Side-chain swaps in a minibinder against a phosphopantetheinyl transferase

A tryptophan on a helix, near a proline-rich loop and several charged side chains, marked this site on the 4'-phosphopantetheinyl transferase family protein from Verminephrobacter aporrectodeae. Every structure here, and every gain, loss or tie, was a computational estimate and not a measurement.

Target: MRPDAERVAWHAQDAGAMPLEGFGAPLHDGEVRIVCAPVASAATLPSAWLDAGEQQRWHAYRFAADRQRHHAAHALKRWVIGAVLGASPQRLAFAADARGKPRLVDAALHFNLSHSGAWVSLALRRDAEVGVDVEQAREPAIPLPWPAIRHPEEPDLTDSASFLKAWTLKEAVSKCCGQGLALDFSRLRLEQTQRSIDCYDDARRHWHAWHARLDASTHLALASDVAWRCLRWWRLSPAGEPRWAECQTVCAAPR

Starting binder: MRTEIERFIKEYLEQFRQFLEEIIKLARMLKEIEKDDDDDGGDDDDDDDEIYELREQLKRYFKFFKRFIRQFIRELKDFQDGRRRR

This is the structural model for those sequences.
């Protein structure tokens, strides 16, 4: 599959002002959509879109950077989901399911939100579970805890980039199934080829996965429990002008 | 069996010590920044950035540490139930 780049302008001056043919367009069956934004870019979105609970949480943060990231993440989530559903960002309602995973109350759209460092990432899928994880990390000064995550059948790699890739992929799987710390990463087996990443557990569960670098220090991983027909990866421009979003399209290998 | 358990425990204790040392190092760096704030000339923005970065490092290491501890507990249960780790 050859990546295609397409670019659309985006403007955040008005509530609901979203390109209907870009990252806010309706989802097709079998489509996974990922929307990544720099925190500084998404923080220009209206804070009035956040609900009372999100605003209360915002007020509880001590550091301005935490407040900015919280604002950016939830405004982006509401903007994109609102556009996809044809609904006002502030009218969307969310609740945690039995495992604590956030869900839309009144719609059958799966999503997952992650933020780390200077990045926010949102994954969407209509017909299957999805998990996304973004990790911005400086090079660690200590040996990495490979025993906590490495499956015995996985390669015996030792470098930090390989660790963070595996960690981020397994976190995305954990968020996809909602199991959190109950999921034993060392019993998840990643199988990687040039074209696909697959993850299996001891109970024959299977996740389809994908990984990319947002920048030199930032890993992005996606997981879903059903194969996708295509994955569309949108990246919003840095803060400032002009404002654009760029998409790469990645189709799954034939089944 | 006893040699296998002793090796398992020693390996995990060494990694646990390494995590704890890094957590203590980061906490010490955070405490030194707080001492400098007490001296202050009113420029808190630079100190807040350093504190924020150290907190982000600590959060990441606590994420690794939590899974490391859960893995230790799982491995210990496997020894009690048989020879899962051979």

The 86-residue binder faced the target with two helices. Each step made its swaps in the parent, meaning the best design so far, and was compared with it.

Step 1 changed tyrosine 52 to asparagine, glutamate 56 to tryptophan and lysine 66 to phenylalanine, all on the binder's second helix. It came out behind in the prediction. In the parent, Tyr52 had hydrogen-bonded to target Asp66 and Arg69, Glu56 had paired with that arginine, and Lys66 had rested on target Leu181. The variant could not be placed reliably, so lost polar pairing was only a possible cause.

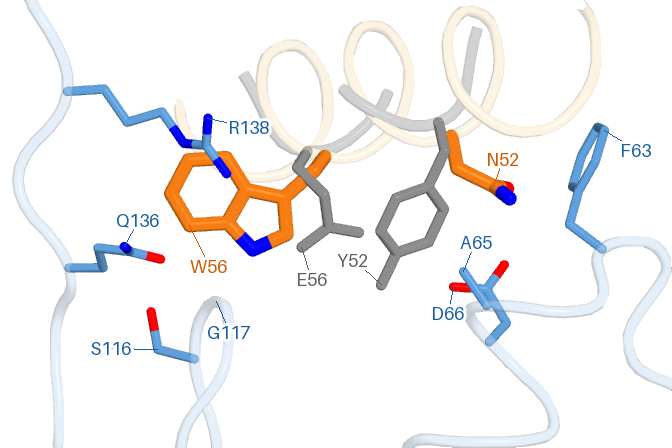
Tyrosine 52 to asparagine and glutamate 56 to tryptophan near target Phe63, Asp66 and Arg138, with old side chains gray, new ones orange and target residues blue. Each close-up shows one of several predicted models, with close polar atoms joined by dashes; some don't hold up in repeat predictions, and the text doesn't count them.

Step 2 swapped glutamine 15 to leucine on the first helix, with phenylalanine 64 to tyrosine and arginine 74 to histidine on the second. The prediction was about level. Leu15 still met target Pro147, and Tyr64 kept the old ring's contacts with target Pro145, Phe163 and Trp167. His74 gave up a salt bridge to target Asp184 without evident net cost.

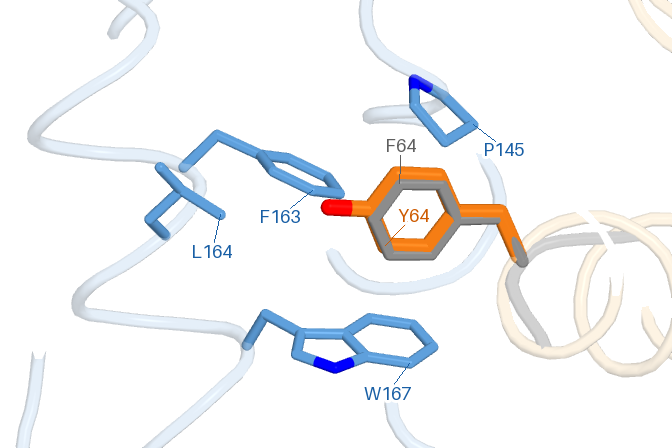
Phenylalanine 64 to tyrosine beside target Pro145, Phe163, Leu164 and Trp167.

Step 3 took arginine 60 to alanine, tyrosine 61 to glutamine and arginine 74 to valine along the second helix, and roughly tied with the parent. Ala60 let go of target Ala137, Gln61 stayed against target Ile142, and Val74 only grazed Asp184. A new salt bridge from binder Glu56 to target Arg138 may have offset the losses.

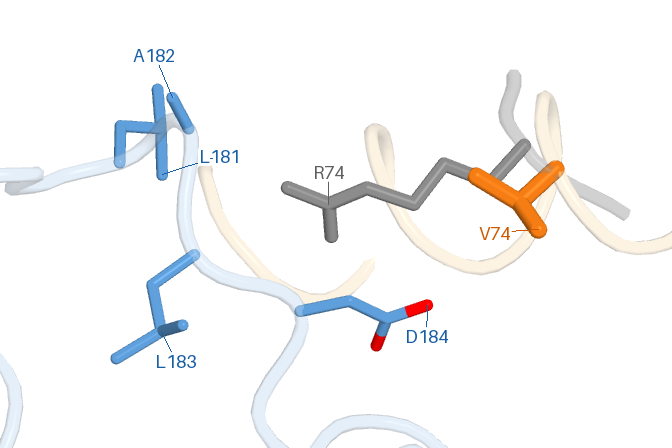
Arginine 74 to valine beside target Leu181 through Asp184.

Step 4 combined glutamate 56 to aspartate, phenylalanine 68 to tryptophan and aspartate 78 to alanine on the same helix, and was about equal by the score. The shorter Asp56 still paired with target Arg69, and Trp68 pressed on target Pro145 and Ala148, which phenylalanine had only brushed. Ala78, though, lost a salt bridge to target Arg187.

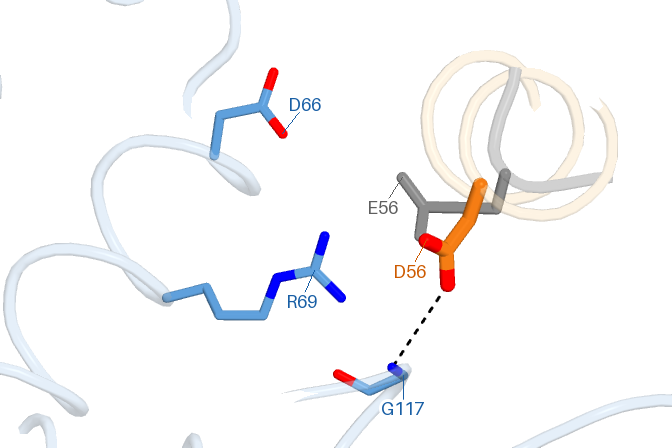
Glutamate 56 to aspartate near target Asp66, Arg69 and Gly117.

In step 5, glutamine 18 to alanine on the first helix joined tyrosine 52 to methionine and arginine 74 to asparagine. The prediction hardly moved. Ala18 loosened its contact with target Pro143, Met52 lost the tyrosine's hydrogen bonds, and Asn74 scarcely reached Asp184. Those hydrogen bonds thus looked dispensable, and were unlikely to explain step 1 alone.

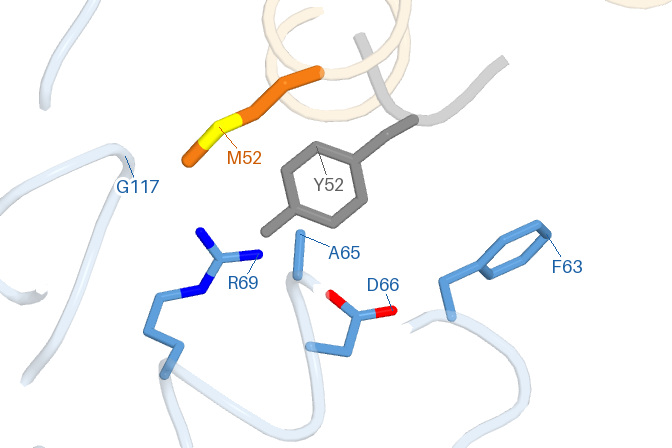
Tyrosine 52 to methionine near target Phe63, Ala65, Asp66 and Arg69.

Step 6 changed isoleucine 51 to arginine, glutamate 53 to proline and arginine 55 to proline, early in the second helix. The result was inferior by the score. Ile51 and Arg55 had lain against target Phe63, Arg55 had also paired with target Asp66, and Glu53 had skimmed Arg138. No dependable binding pose emerged. Proline lacks the backbone NH that helical hydrogen bonding needs, so two of them plausibly distorted this stretch.

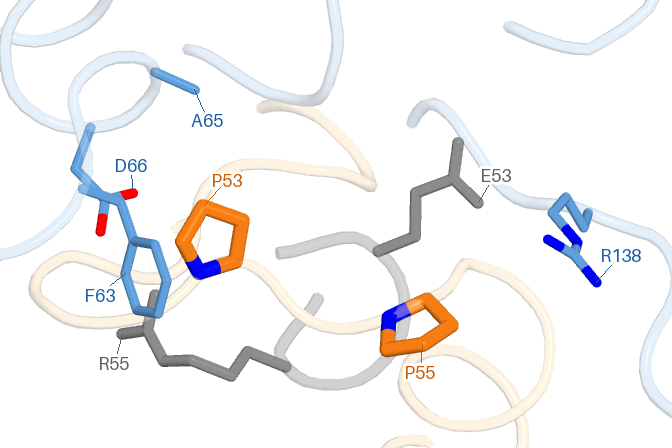
Arginine 55 to proline and glutamate 53 to proline, overlaid on the parent's pose near target Phe63, Asp66 and Arg138.

Step 7 swapped phenylalanine 19 to serine on the first helix, arginine 55 to phenylalanine and arginine 74 to glutamine. It fell behind in the prediction, and its placement was uncertain. Phe19 had covered target Ile142 and Pro145, a nonpolar surface poorly suited to serine, and Phe55 could not replace the salt bridge to Asp66. Either seemed a likelier cause than position 74, where other replacements had been tolerated.

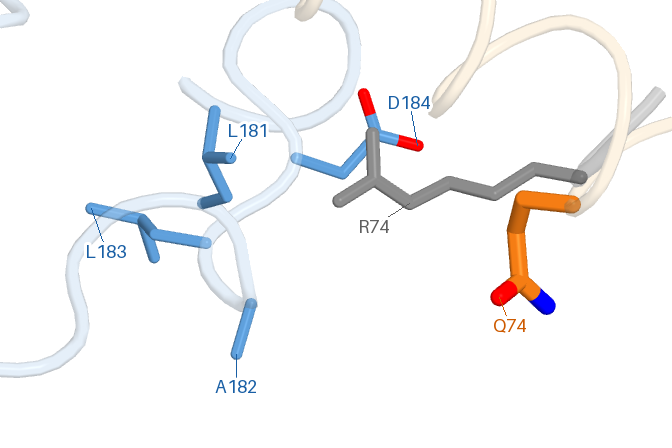
Arginine 74 to glutamine beside target Leu181 through Asp184.

Step 8 brought glutamine 18 to isoleucine together with arginine 67 to aspartate and glutamine 71 to histidine on the second helix. It came out far behind in the prediction, with no trustworthy pose. Gln18 had touched Pro143, and Gln71 had hydrogen-bonded to target Ser186. Arg67 had lain against target Trp167, Leu181 and Phe185 while bonding to the backbone of Gly180 and Leu183. A short acid would probably neither span those rings nor suit backbone carbonyls.

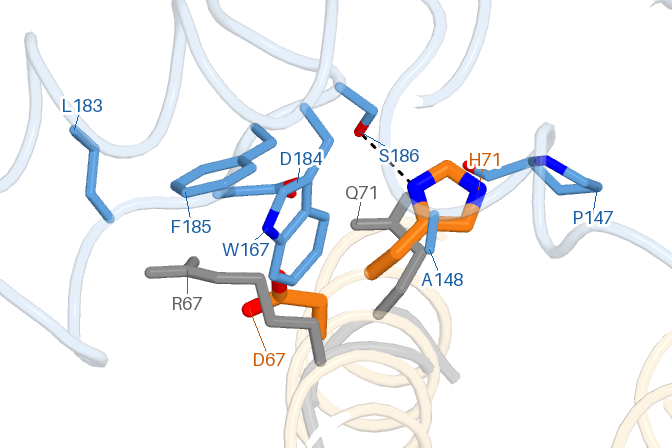
Arginine 67 to aspartate and glutamine 71 to histidine near target Trp167, Leu183, Phe185 and Ser186.

Step 9 paired arginine 60 to alanine with aspartate 78 to asparagine, and the prediction was essentially unchanged. The contacts with target Ala137 and Arg187 both disappeared, suggesting that neither mattered much in this parent.

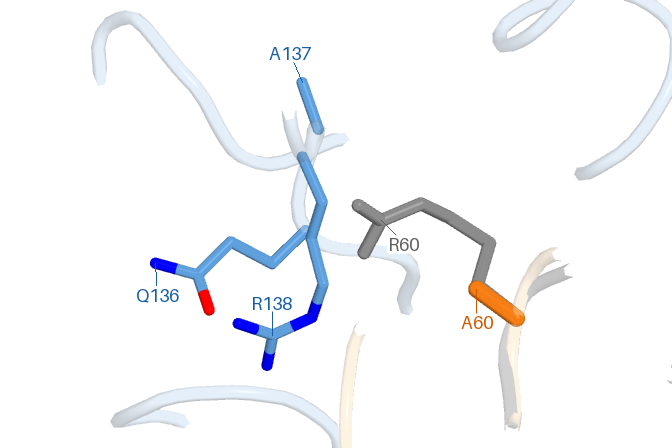
Arginine 60 to alanine beside target Gln136, Ala137 and Arg138.

Step 10 changed lysine 63 to isoleucine and arginine 67 to alanine, a helical turn apart, and was far inferior by the score. Lys63 had paired with target Glu135 and, like Arg67, leaned on Trp167. The modelled complex was unreliable, but a second large drop involving position 67 pointed to a need for long, positive side chains here, without separating the two swaps.

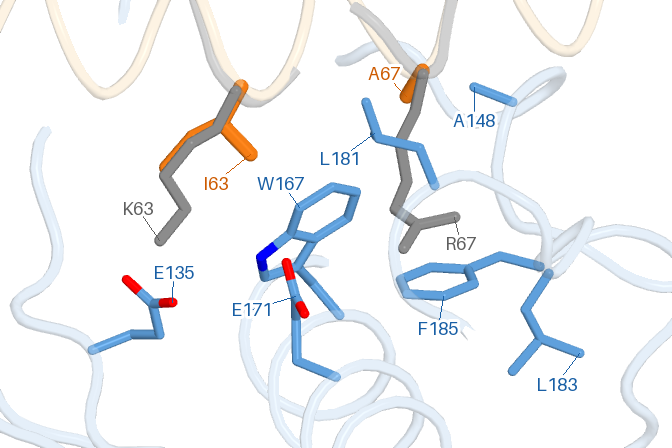
Arginine 67 to alanine and lysine 63 to isoleucine near target Glu135, Trp167, Glu171 and Phe185.

Step 11 made glutamine 15 to histidine, phenylalanine 64 to tryptophan and glutamine 71 to alanine. It came out ahead in the prediction and became the parent. Trp64 kept Pro145, Phe163 and Trp167 and added target Pro140 and Leu164. His15 made only glancing contacts, Ala71 lost the bond to Ser186, and binder Tyr12 settled on Pro147. The larger ring may have filled the nonpolar pocket better than phenylalanine or tyrosine, though it was never tested alone.

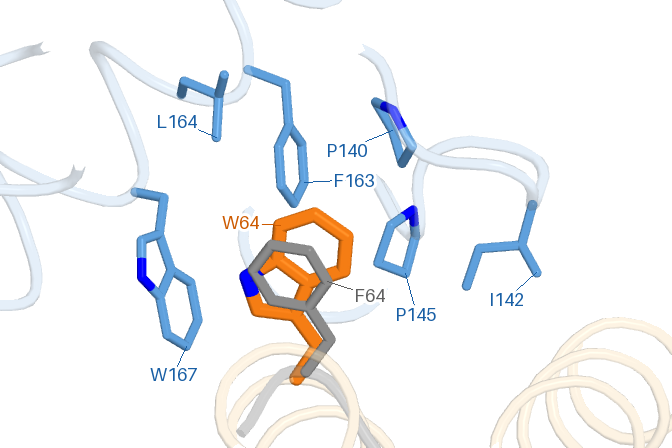
Phenylalanine 64 to tryptophan among target Pro140, Ile142, Pro145, Phe163, Leu164 and Trp167.

Step 12 introduced glutamine 18 to alanine, with aspartate 49 to isoleucine and isoleucine 51 to histidine near the start of the second helix. Superior by the score, it became the new parent. Ala18 now met Ile142 as well as Pro143, and binder Trp64 also reached Ile142. His51 kept the contact with target Phe63, while Ile49 made no lasting contact where aspartate had brushed target Ala65. Closer packing on the loop may have helped, but Ala18 had also appeared in the tie at step 5, so the credit was unclear.

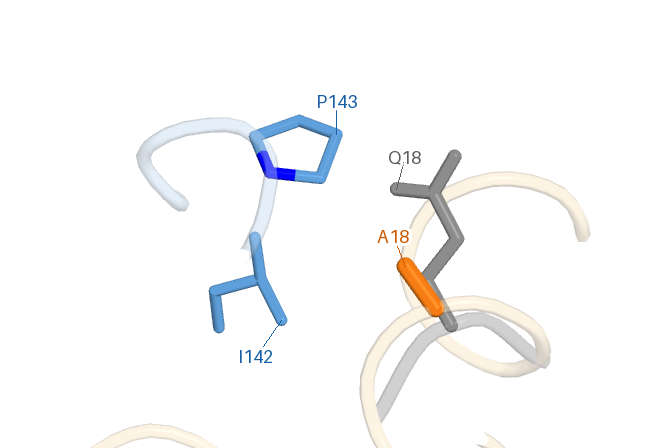
Glutamine 18 to alanine beside target Ile142 and Pro143.

Step 13 swapped glutamate 11 to tyrosine on the first helix and arginine 67 to lysine. The prediction put it ahead, and both were carried forward. Tyr11 lay against Pro147, which glutamate had hardly reached; aromatic rings often stack well on proline. Lys67 kept Trp167, Phe185 and the backbone bond to Leu183, lost Gly180 and Leu181, and gained Ala148. Binder Lys63 also gained a salt bridge to target Glu171. Unlike aspartate or alanine, lysine preserved reach and positive charge, which probably made it acceptable.

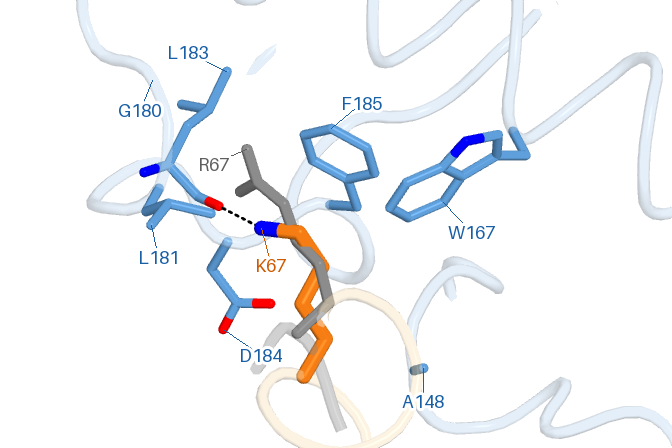
Arginine 67 to lysine near target Ala148, Trp167, Leu183 and Phe185.

Step 14 changed alanine 18 to leucine, plus leucine 54 to lysine and arginine 60 to lysine on the second helix. It proved inferior by the score. Leu18 still met Pro143, and Lys54 lost a faint contact with Arg138. Lys60 kept the arginine's bonds to target Glu135 and the Gln136 backbone but left Ala137. Elsewhere, binder Arg55 lost target Phe63 and Glu56 lost target Ser116. These scattered losses did not single out a swap.

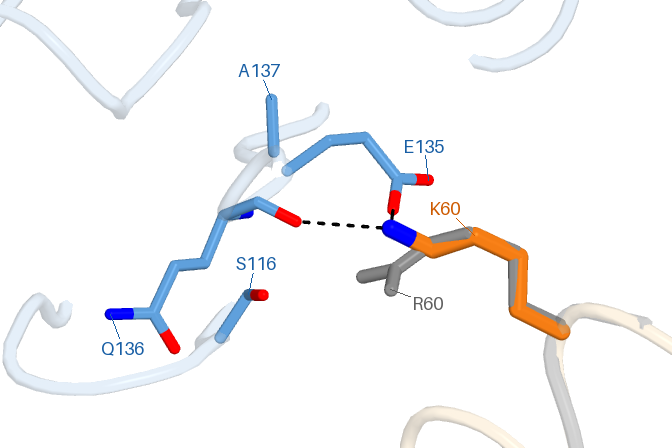
Arginine 60 to lysine near target Ser116, Glu135, Gln136 and Ala137.

The best design was therefore that of step 13, carrying the swaps from steps 11, 12 and 13. It came out far ahead of the start in the prediction, with a confidently modelled interface.

Final binder: MRTEIERFIKYYLEHFRAFLEEIIKLARMLKEIEKDDDDDGGDDDDDDIEHYELREQLKRYFKWFKKFIRAFIRELKDFQDGRRRR

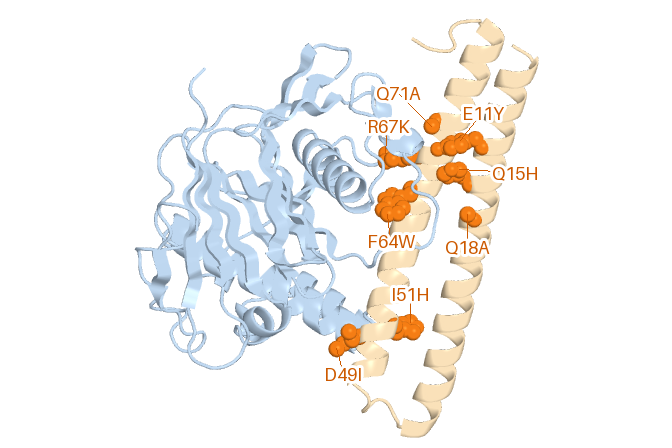
The whole final complex, target pale blue and binder pale orange, with side chains that differ from the start as orange spheres.

With the caveat that swaps always came in groups, the predictions favored tryptophan at binder position 64, in the pocket by target Phe163 and Trp167. Beside it they favored long, positive side chains at 63 and 67, reaching target Glu171 and the Leu183 backbone. Along the target's Ile142 to Pro147 loop, the preferred binder had aromatic rings at 11, 12, 19 and 68 and alanine at 18, and farther along it kept Arg55 against target Asp66. Binder positions 74 and 78 appeared forgiving. The predictions argued against short or acidic residues at 67, prolines in the second helix and, less certainly, a small polar residue at 19.